Recognition of a YdhG-like protein by a helical minibinder

The target is a YdhG-like domain-containing protein from the Terrabacteria group, and the sequence used may be one domain of it.

Target sequence: MMAAPASVEEYLVALPERQRVALGMLRKTIKAAAPGVTEAISYGMPAFKLNGRFLVSYAAFRNHCSLFPASEAVREALGEELKPYFTGKGTIRFSADEPLPGALVKRIVQVRIEEIAARSRR

Starting binder, 64 residues: DEEELMFFYNLAKALAKDNPEFRAELDSYLREIDRLRAAGASQEEVDKVVNKLMPVVFEVFDSQ

Predicted complex (target, then binder):
Amino acid sequence: MMAAPASVEEYLVALPERQRVALGMLRKTIKAAAPGVTEAISYGMPAFKLNGRFLVSYAAFRNHCSLFPASEAVREALGEELKPYFTGKGTIRFSADEPLPGALVKRIVQVRIEEIAARSRR
Amino acid sequence: DEEELMFFYNLAKALAKDNPEFRAELDSYLREIDRLRAAGASQEEVDKVVNKLMPVVFEVFDSQ
């Protein structure tokens, strides 16, 4: 059993170059879209938290990368724009060679921020 | 975070529907978690088992 990485940087450095570049770009886009997020390794993969709450997480796999979660709110807000990447089970899949468009990532993050905010107001 | 855990638990359940071998392995981890909680184990001890389970979930996910 492999030890979990100690940091997001450690996770990314261990990846094949194409995945490392693609996830590095994703990481930058999420950080820009969500000022004030923190980063951690959660369940062995990079996760962003906002105000202590799960925002999104992402990982590289053998032949693709994934972004989590495609919550019901995310799926409803993005609709057809998300469909090419939605793989069911609340997951979003992309390849290192065809990264998610930055605008799509920003919208996903915006919806997740609103979900977290809505919970806080209850 | 309970939302994060619940999300990945639901993913694991969905993967198990189509994979009896993984279903058996998932059930084994869930029984261990149940055993720890019944014994009064700390959340930290439970989290160690959850963290062992998650790579297994992702290996199955990767195979899809």

The site is a surface of strands and loops bearing target residues Y43, M45, F54, F61 and F68, bordered by the basic K49, R62, K89, R112 and R119. The binder meets it mainly with its first and third helices. Every structure and binding effect described here is computed, and none is measured. Mutations always refer to the binder.

Design 1. F58E/D62P alters the third helix, where binder F58 packs against target M45 and F61, and binder D62 touches target F61 and forms a salt bridge and a hydrogen bond with target R62. The variant is predicted to bind about as well as the starting design, which is retained. E58 touches only target F61, and P62 only target R62. A salt bridge appears between binder D18 and target K89 and may offset the losses.

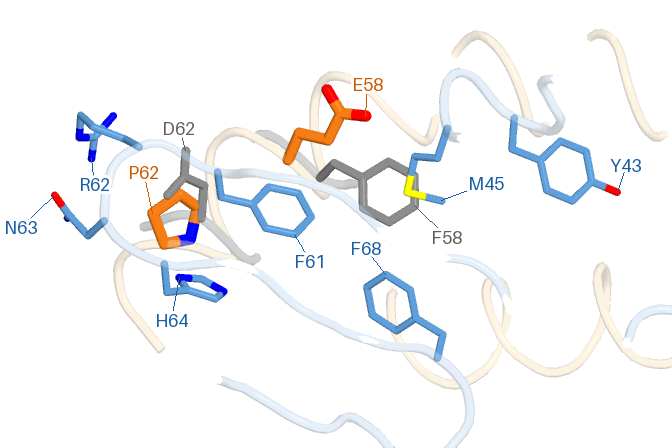
F58E/D62P near target M45, F61 and R62, with old side chains gray, new ones orange and target residues blue. Only one of the repeated predictions is pictured each time, with dashes for its possible hydrogen bonds; some don't hold up in repeat predictions, and the text doesn't count them.

Design 2. F61Y/S63Q changes binder F61, which rests on target F61, S66, F68 and T91, and binder S63, which only grazes target R62. Introduced into the starting design, the pair produces a predicted gain in binding and is carried forward. Y61 keeps the packing, reaches target H64, and hydrogen-bonds to target S66, T91 and R93, while Q63 stays peripheral. Tyrosine plausibly suits a patch that mixes rings with polar groups, although neither mutation is tested alone.

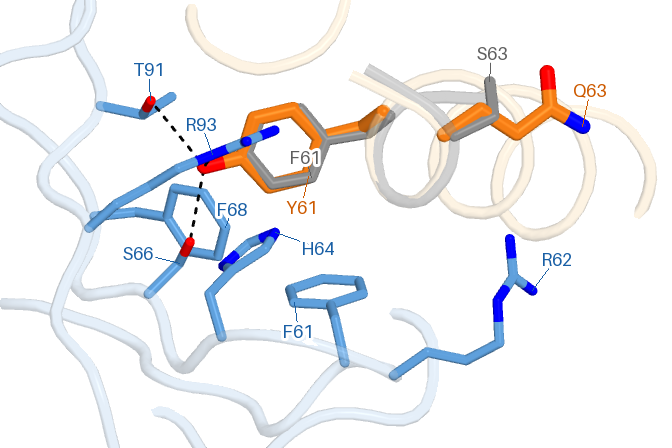
F61Y/S63Q beside target F61, H64, S66, F68, T91 and R93.

Design 3. E59K reverses a charge in the third helix, at a residue that by now has no stable contact with the target. Set against the best design so far, the variant is a stronger binder in the model, and K59 is kept. The lysine finds no steady partner either. Elsewhere, binder D47 gains a hydrogen bond to target Y43 and binder Y61 loses one to target T91, but these shifts offer no clear explanation.

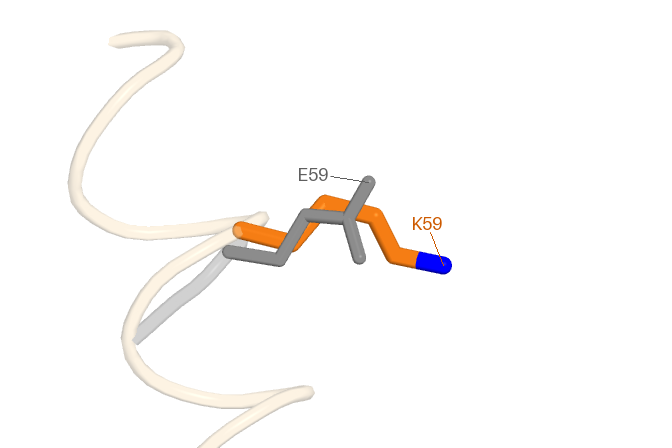
E59K, with no target residue near enough to be drawn.

Design 4. Q64N shortens the binder's last residue, which makes a backbone hydrogen bond with target R93. The predicted outcome for engagement of the target is essentially no change, so Q64 stays. N64 only brushes the arginine, suggesting that this bond at the end of the chain contributes little.

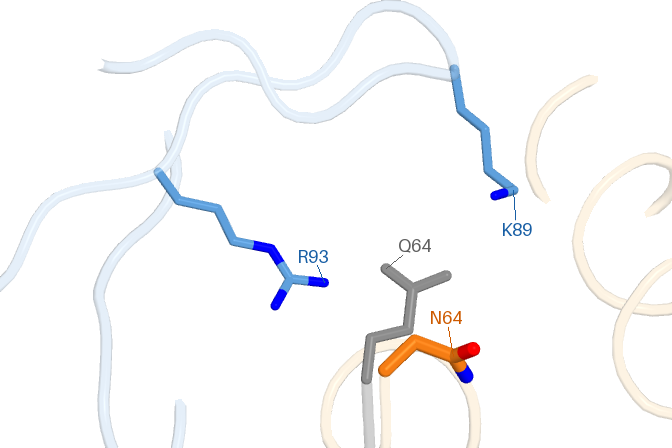
Q64N near target K89 and R93.

Design 5. F58Q puts an amide in place of the ring that lies against target M45 and F61. The binder carrying it matches the best design so far in predicted binding, and the mutation is not adopted. Q58 still touches target F61, while binder M54 picks up the contact with target M45. Together with design 1, this suggests that position 58 does not need a ring.

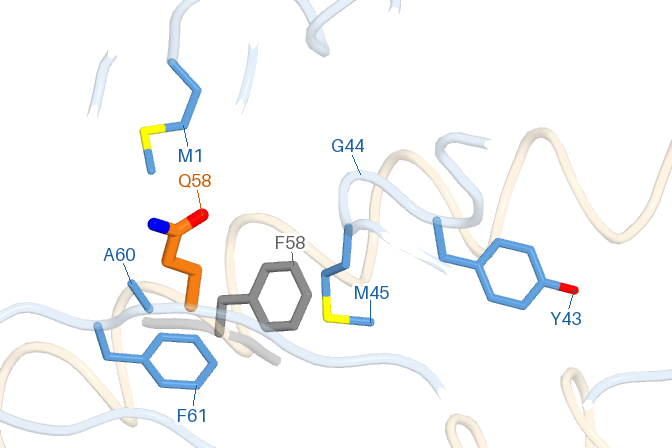
F58Q near target Y43, G44, M45 and F61.

Design 6. E4A/F8M changes the first helix. Binder E4 forms a salt bridge with target K49, hydrogen-bonds to target S42 and packs on target Y43 and F54, while binder F8 sits against target Y43, M45 and F68. The variant is predicted to bind far worse and is discarded. A4 touches only target F54, and M8 only target Y43. Polar anchoring and aromatic packing are lost together, and either could be responsible.

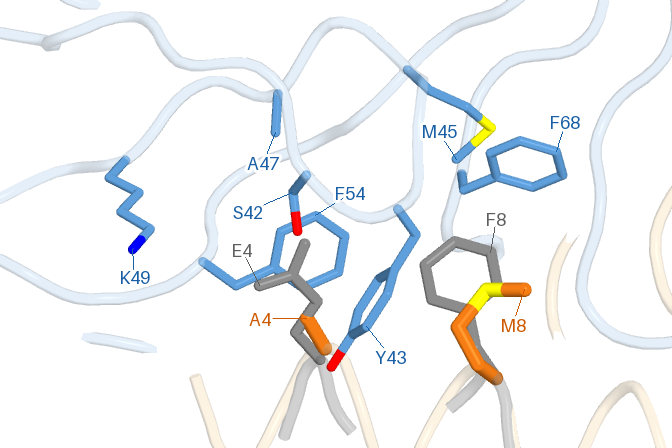
E4A/F8M among target S42, Y43, M45, K49, F54 and F68.

Design 7. F7A removes a ring that lies across target F68, P69 and G90. Introduced into the best design so far, it produces a large loss in computed binding, and F7 is retained. Alanine scarcely reaches target P69, and the salt bridge from binder E4 to target K49 also disappears. Proline and glycine offer a broad, shallow surface that a ring probably covers much better than a methyl group can.

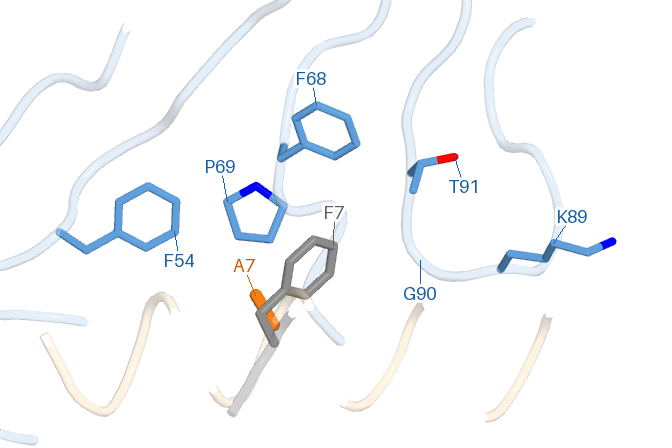
F7A opposite target F68, P69 and G90.

Design 8. D62N neutralizes the aspartate that packs on target F61 and R62, pairs with the arginine's charge and hydrogen-bonds to its backbone. Compared with the best design so far, the variant is a stronger predicted binder, and it takes over. N62 gives up the salt bridge but keeps the packing and the hydrogen bond, and adds a bond from its own backbone to target R62. Binder Y61 regains its bond to target T91 while leaving target S66, and binder L11 moves onto target F68. Hydrogen-bond geometry seems to matter more here than charge.

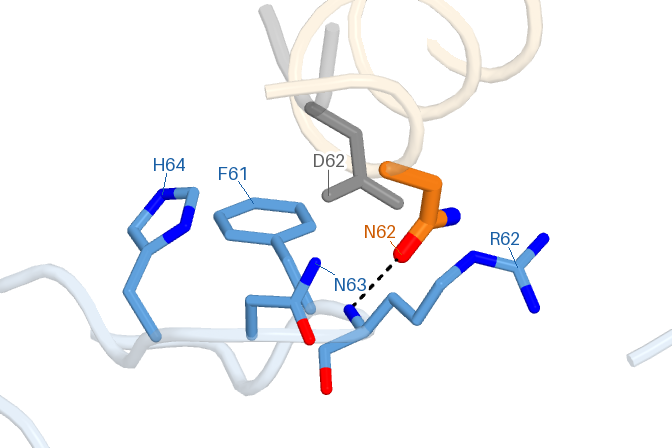
D62N beside target F61, R62, N63 and H64.

Design 9. A14D places an acid where binder A14 touches target K89. The computed outcome is no appreciable change in engagement, and alanine remains. D14 packs against the lysine without forming a salt bridge, so bringing opposite charges close is evidently not enough.

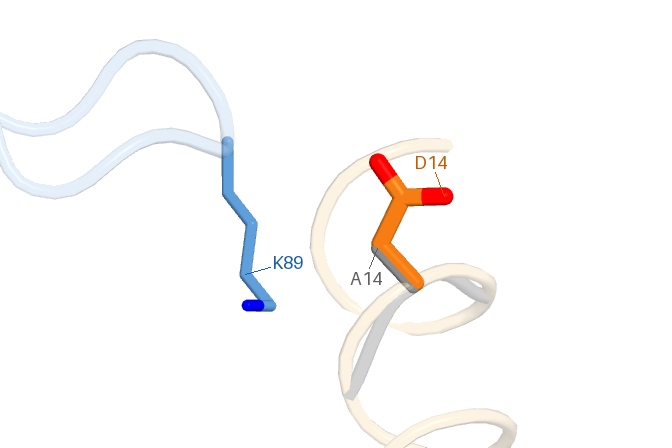
A14D next to target K89.

Design 10. L5F/M54E changes two binder residues near target Y43: L5 hardly touches it, and M54 packs against it. The binder carrying both falls far short of the best design so far in predicted binding and is set aside. F5 remains marginal and E54 still meets the tyrosine, but binder D47 loses its hold on it. A carboxylate may be a poor substitute for methionine against this ring, though L5F could share the blame.

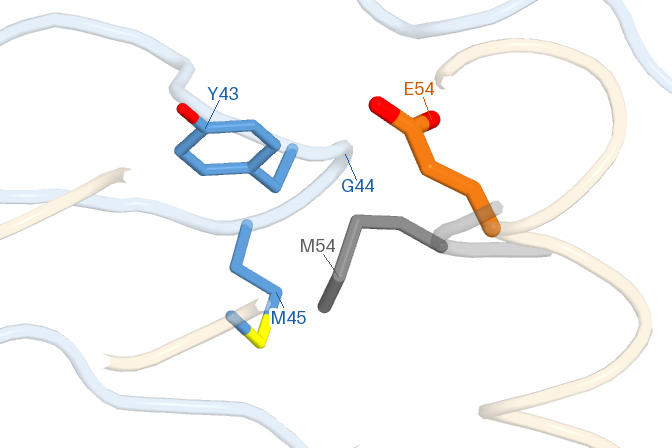
M54E near target Y43, G44 and M45.

Design 11. E3D/F8L shrinks binder E3, which forms salt bridges with target R112 and R119, and binder F8, which contacts target Y43, M45 and F68. The variant is predicted to bind worse and is not kept. D3 pairs with target R53 and R119 but no longer R112, and binder E4 loses target K49. L8, like methionine earlier, touches only target Y43. Shorter reach at either position could account for the loss.

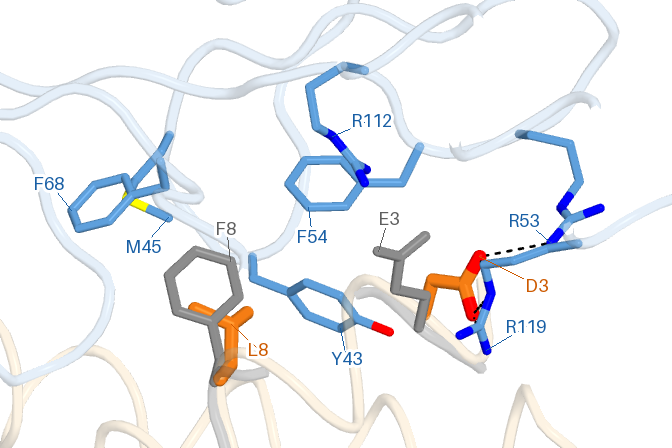
E3D/F8L with target Y43, M45, R53, F68, R112 and R119.

Design 12. E3S/E4V removes the neighboring glutamates that pair with target R112 and R119 and with target K49, respectively. In the best design so far, this produces a loss in modelled binding, so both glutamates stay. S3 packs on target F54, and V4 on target Y43 and F54. Their salt bridges and the hydrogen bond to target S42 are gone, and nonpolar contact apparently cannot replace them.

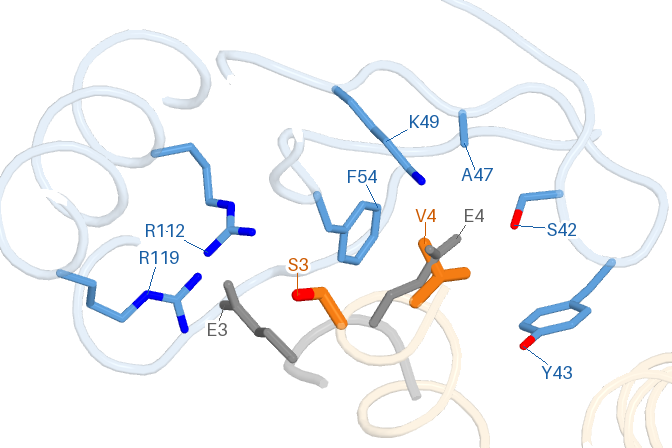
E3S/E4V near target S42, Y43, K49, F54, R112 and R119.

Design 13. D47R reverses the charge of a third-helix residue that packs against target Y43 and hydrogen-bonds to it. The variant is predicted to be an equivalent binder to the best design so far, which stands. R47 keeps the packing without the hydrogen bond, and binder N51 also comes into contact with the tyrosine. The position appears tolerant of either charge.

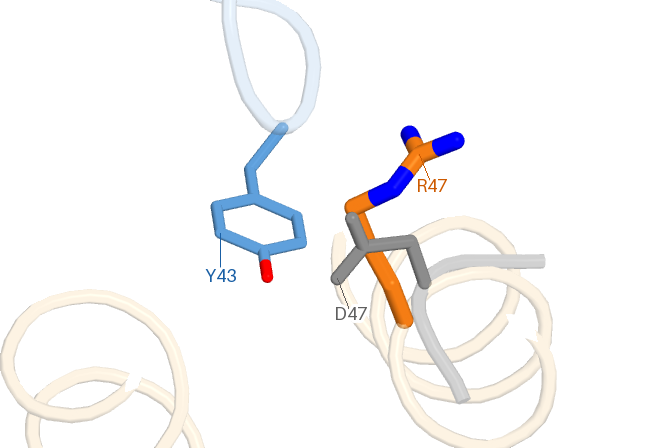
D47R beside target Y43.

Design 14. E3T/E4V again replaces the glutamates that engage target K49, R112 and R119. The predicted outcome for engagement is a large loss, and the pair is dropped. T3 only grazes target F54, while V4 packs on target S42, Y43 and F54 with no salt bridge. Binder D1 also loses its hold on target F54. The steeper decline than in design 12 may reflect threonine's branched side chain, which suits a helix poorly, especially next to valine.

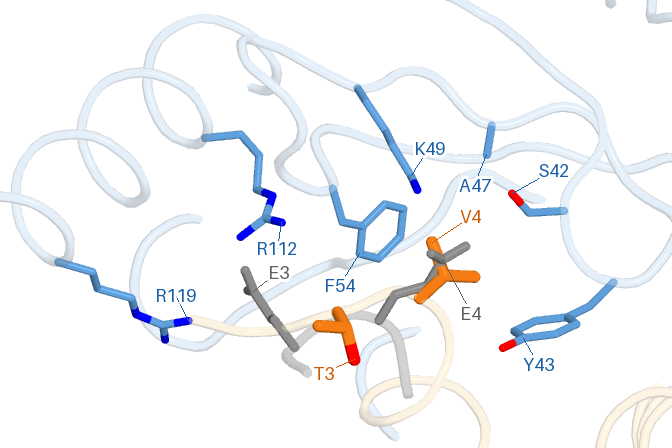
E3T/E4V near target S42, Y43, K49, F54, R112 and R119.

Design 15. E4V/N62Y changes the binder's partner for target S42 and K49, along with the asparagine that hydrogen-bonds to the backbone of target R62. This binder greatly underperforms the best design so far in the prediction and is not pursued. V4 offers only packing, and binder E3 trades target R112 for R53. Y62 still hydrogen-bonds to target R62, but the bonds involving backbone are lost. Every variant lacking E4 fares worse, which points to that glutamate, although it is never changed alone.

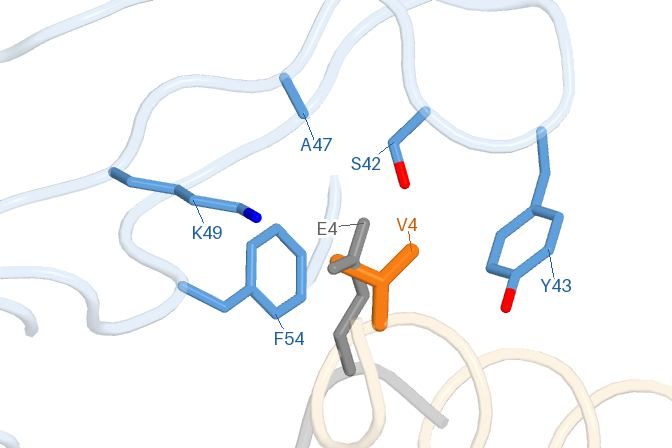
E4V among target S42, Y43, K49 and F54.

Design 16. Y61D replaces the tyrosine that packs against target F61, H64 and F68 and hydrogen-bonds to target T91. The variant is predicted to bind worse, so Y61 remains. D61 touches only target F61. A short, charged side chain probably can neither cover this aromatic patch nor reach the threonine.

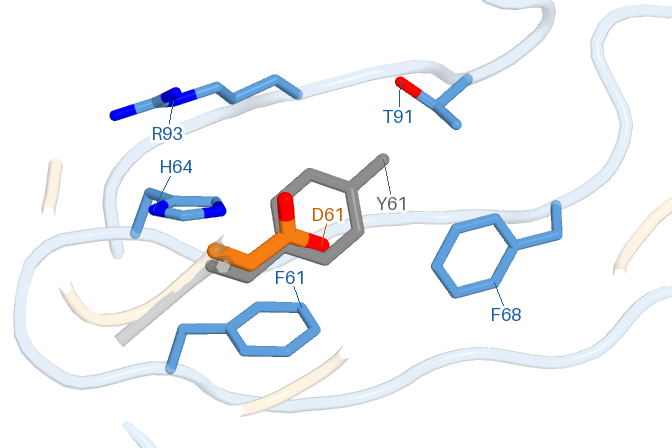
Y61D facing target F61, H64, F68, T91 and R93.

Design 17. L15Q makes polar a first-helix leucine that packs against target K89. Introduced into the best design so far, it produces a large predicted loss in binding and is rejected. Q15 still touches the lysine, and the only contact lost is between binder L11 and target F68, which hardly explains so large an effect. Leucine may also support the packing of the binder's own helices.

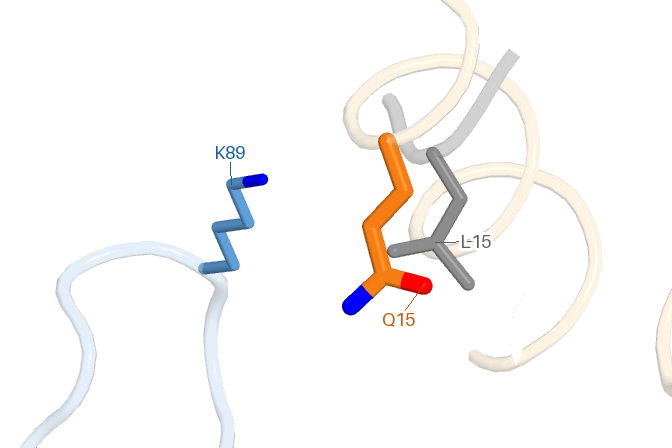
L15Q next to target K89.

Design 18. M54F puts a ring in place of the methionine that packs on target Y43. Set against the best design so far, the variant is a much weaker binder in the model, and methionine is kept. The new phenylalanine still touches target Y43, but binder D47 loses its contacts there, as it does with L5F/M54E. Flexible, uncharged methionine may fit beside the tyrosine in a way that neither a rigid ring nor an acid can.

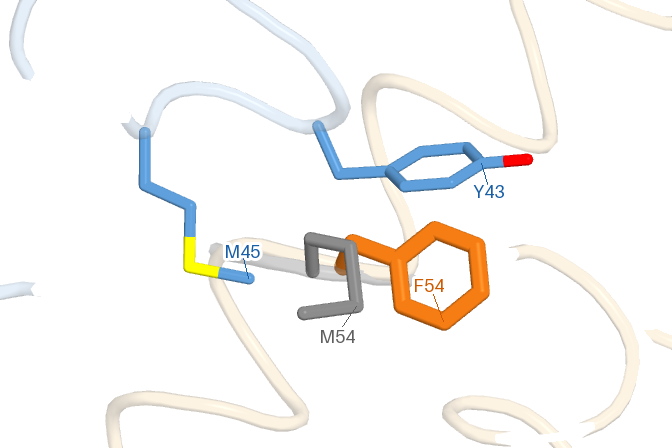
M54F near target Y43 and M45.

The best design overall is design 8, which carries E59K/F61Y/D62N/S63Q. It is predicted to bind far better than the starting design, and its interface is modelled with confidence.

Final sequence: DEEELMFFYNLAKALAKDNPEFRAELDSYLREIDRLRAAGASQEEVDKVVNKLMPVVFKVYNQQ

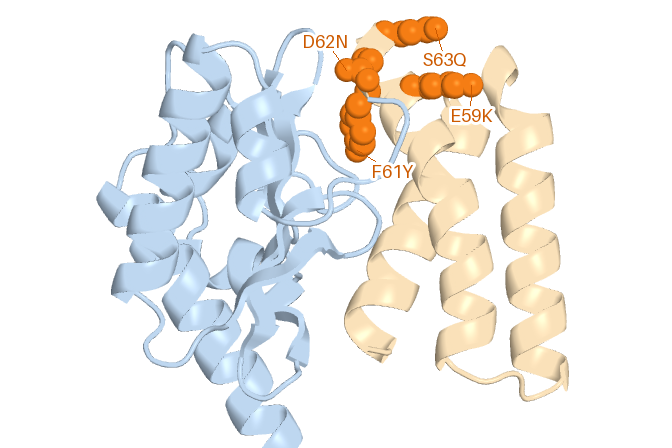
The whole final complex, with the target pale blue, the binder pale orange and the side chains that differ from the start as orange spheres.

The predictions favor a binder that covers this target's aromatic surface and supplies polar partners around it. In the first helix, position 7 needs a broad ring over target F68, P69 and G90, and position 15 favors leucine beside target K89. Paired mutations also support phenylalanine at position 8, against target Y43, M45 and F68, and glutamates at positions 3 and 4, reaching target R112, R119 and K49.

In the third helix, the predictions favor methionine at position 54 against target Y43, tyrosine at 61 between target F61, F68 and T91, and asparagine at 62 to bond with target R62. Lysine is preferred to glutamate at 59 for reasons that remain unclear, and positions 14, 47, 58 and 64 tolerate the substitutions tried. The changes to avoid are shrinking the rings at 7, 8 and 61, stripping the charges from 3 and 4, making 15 polar, and putting a ring or probably an acid at 54.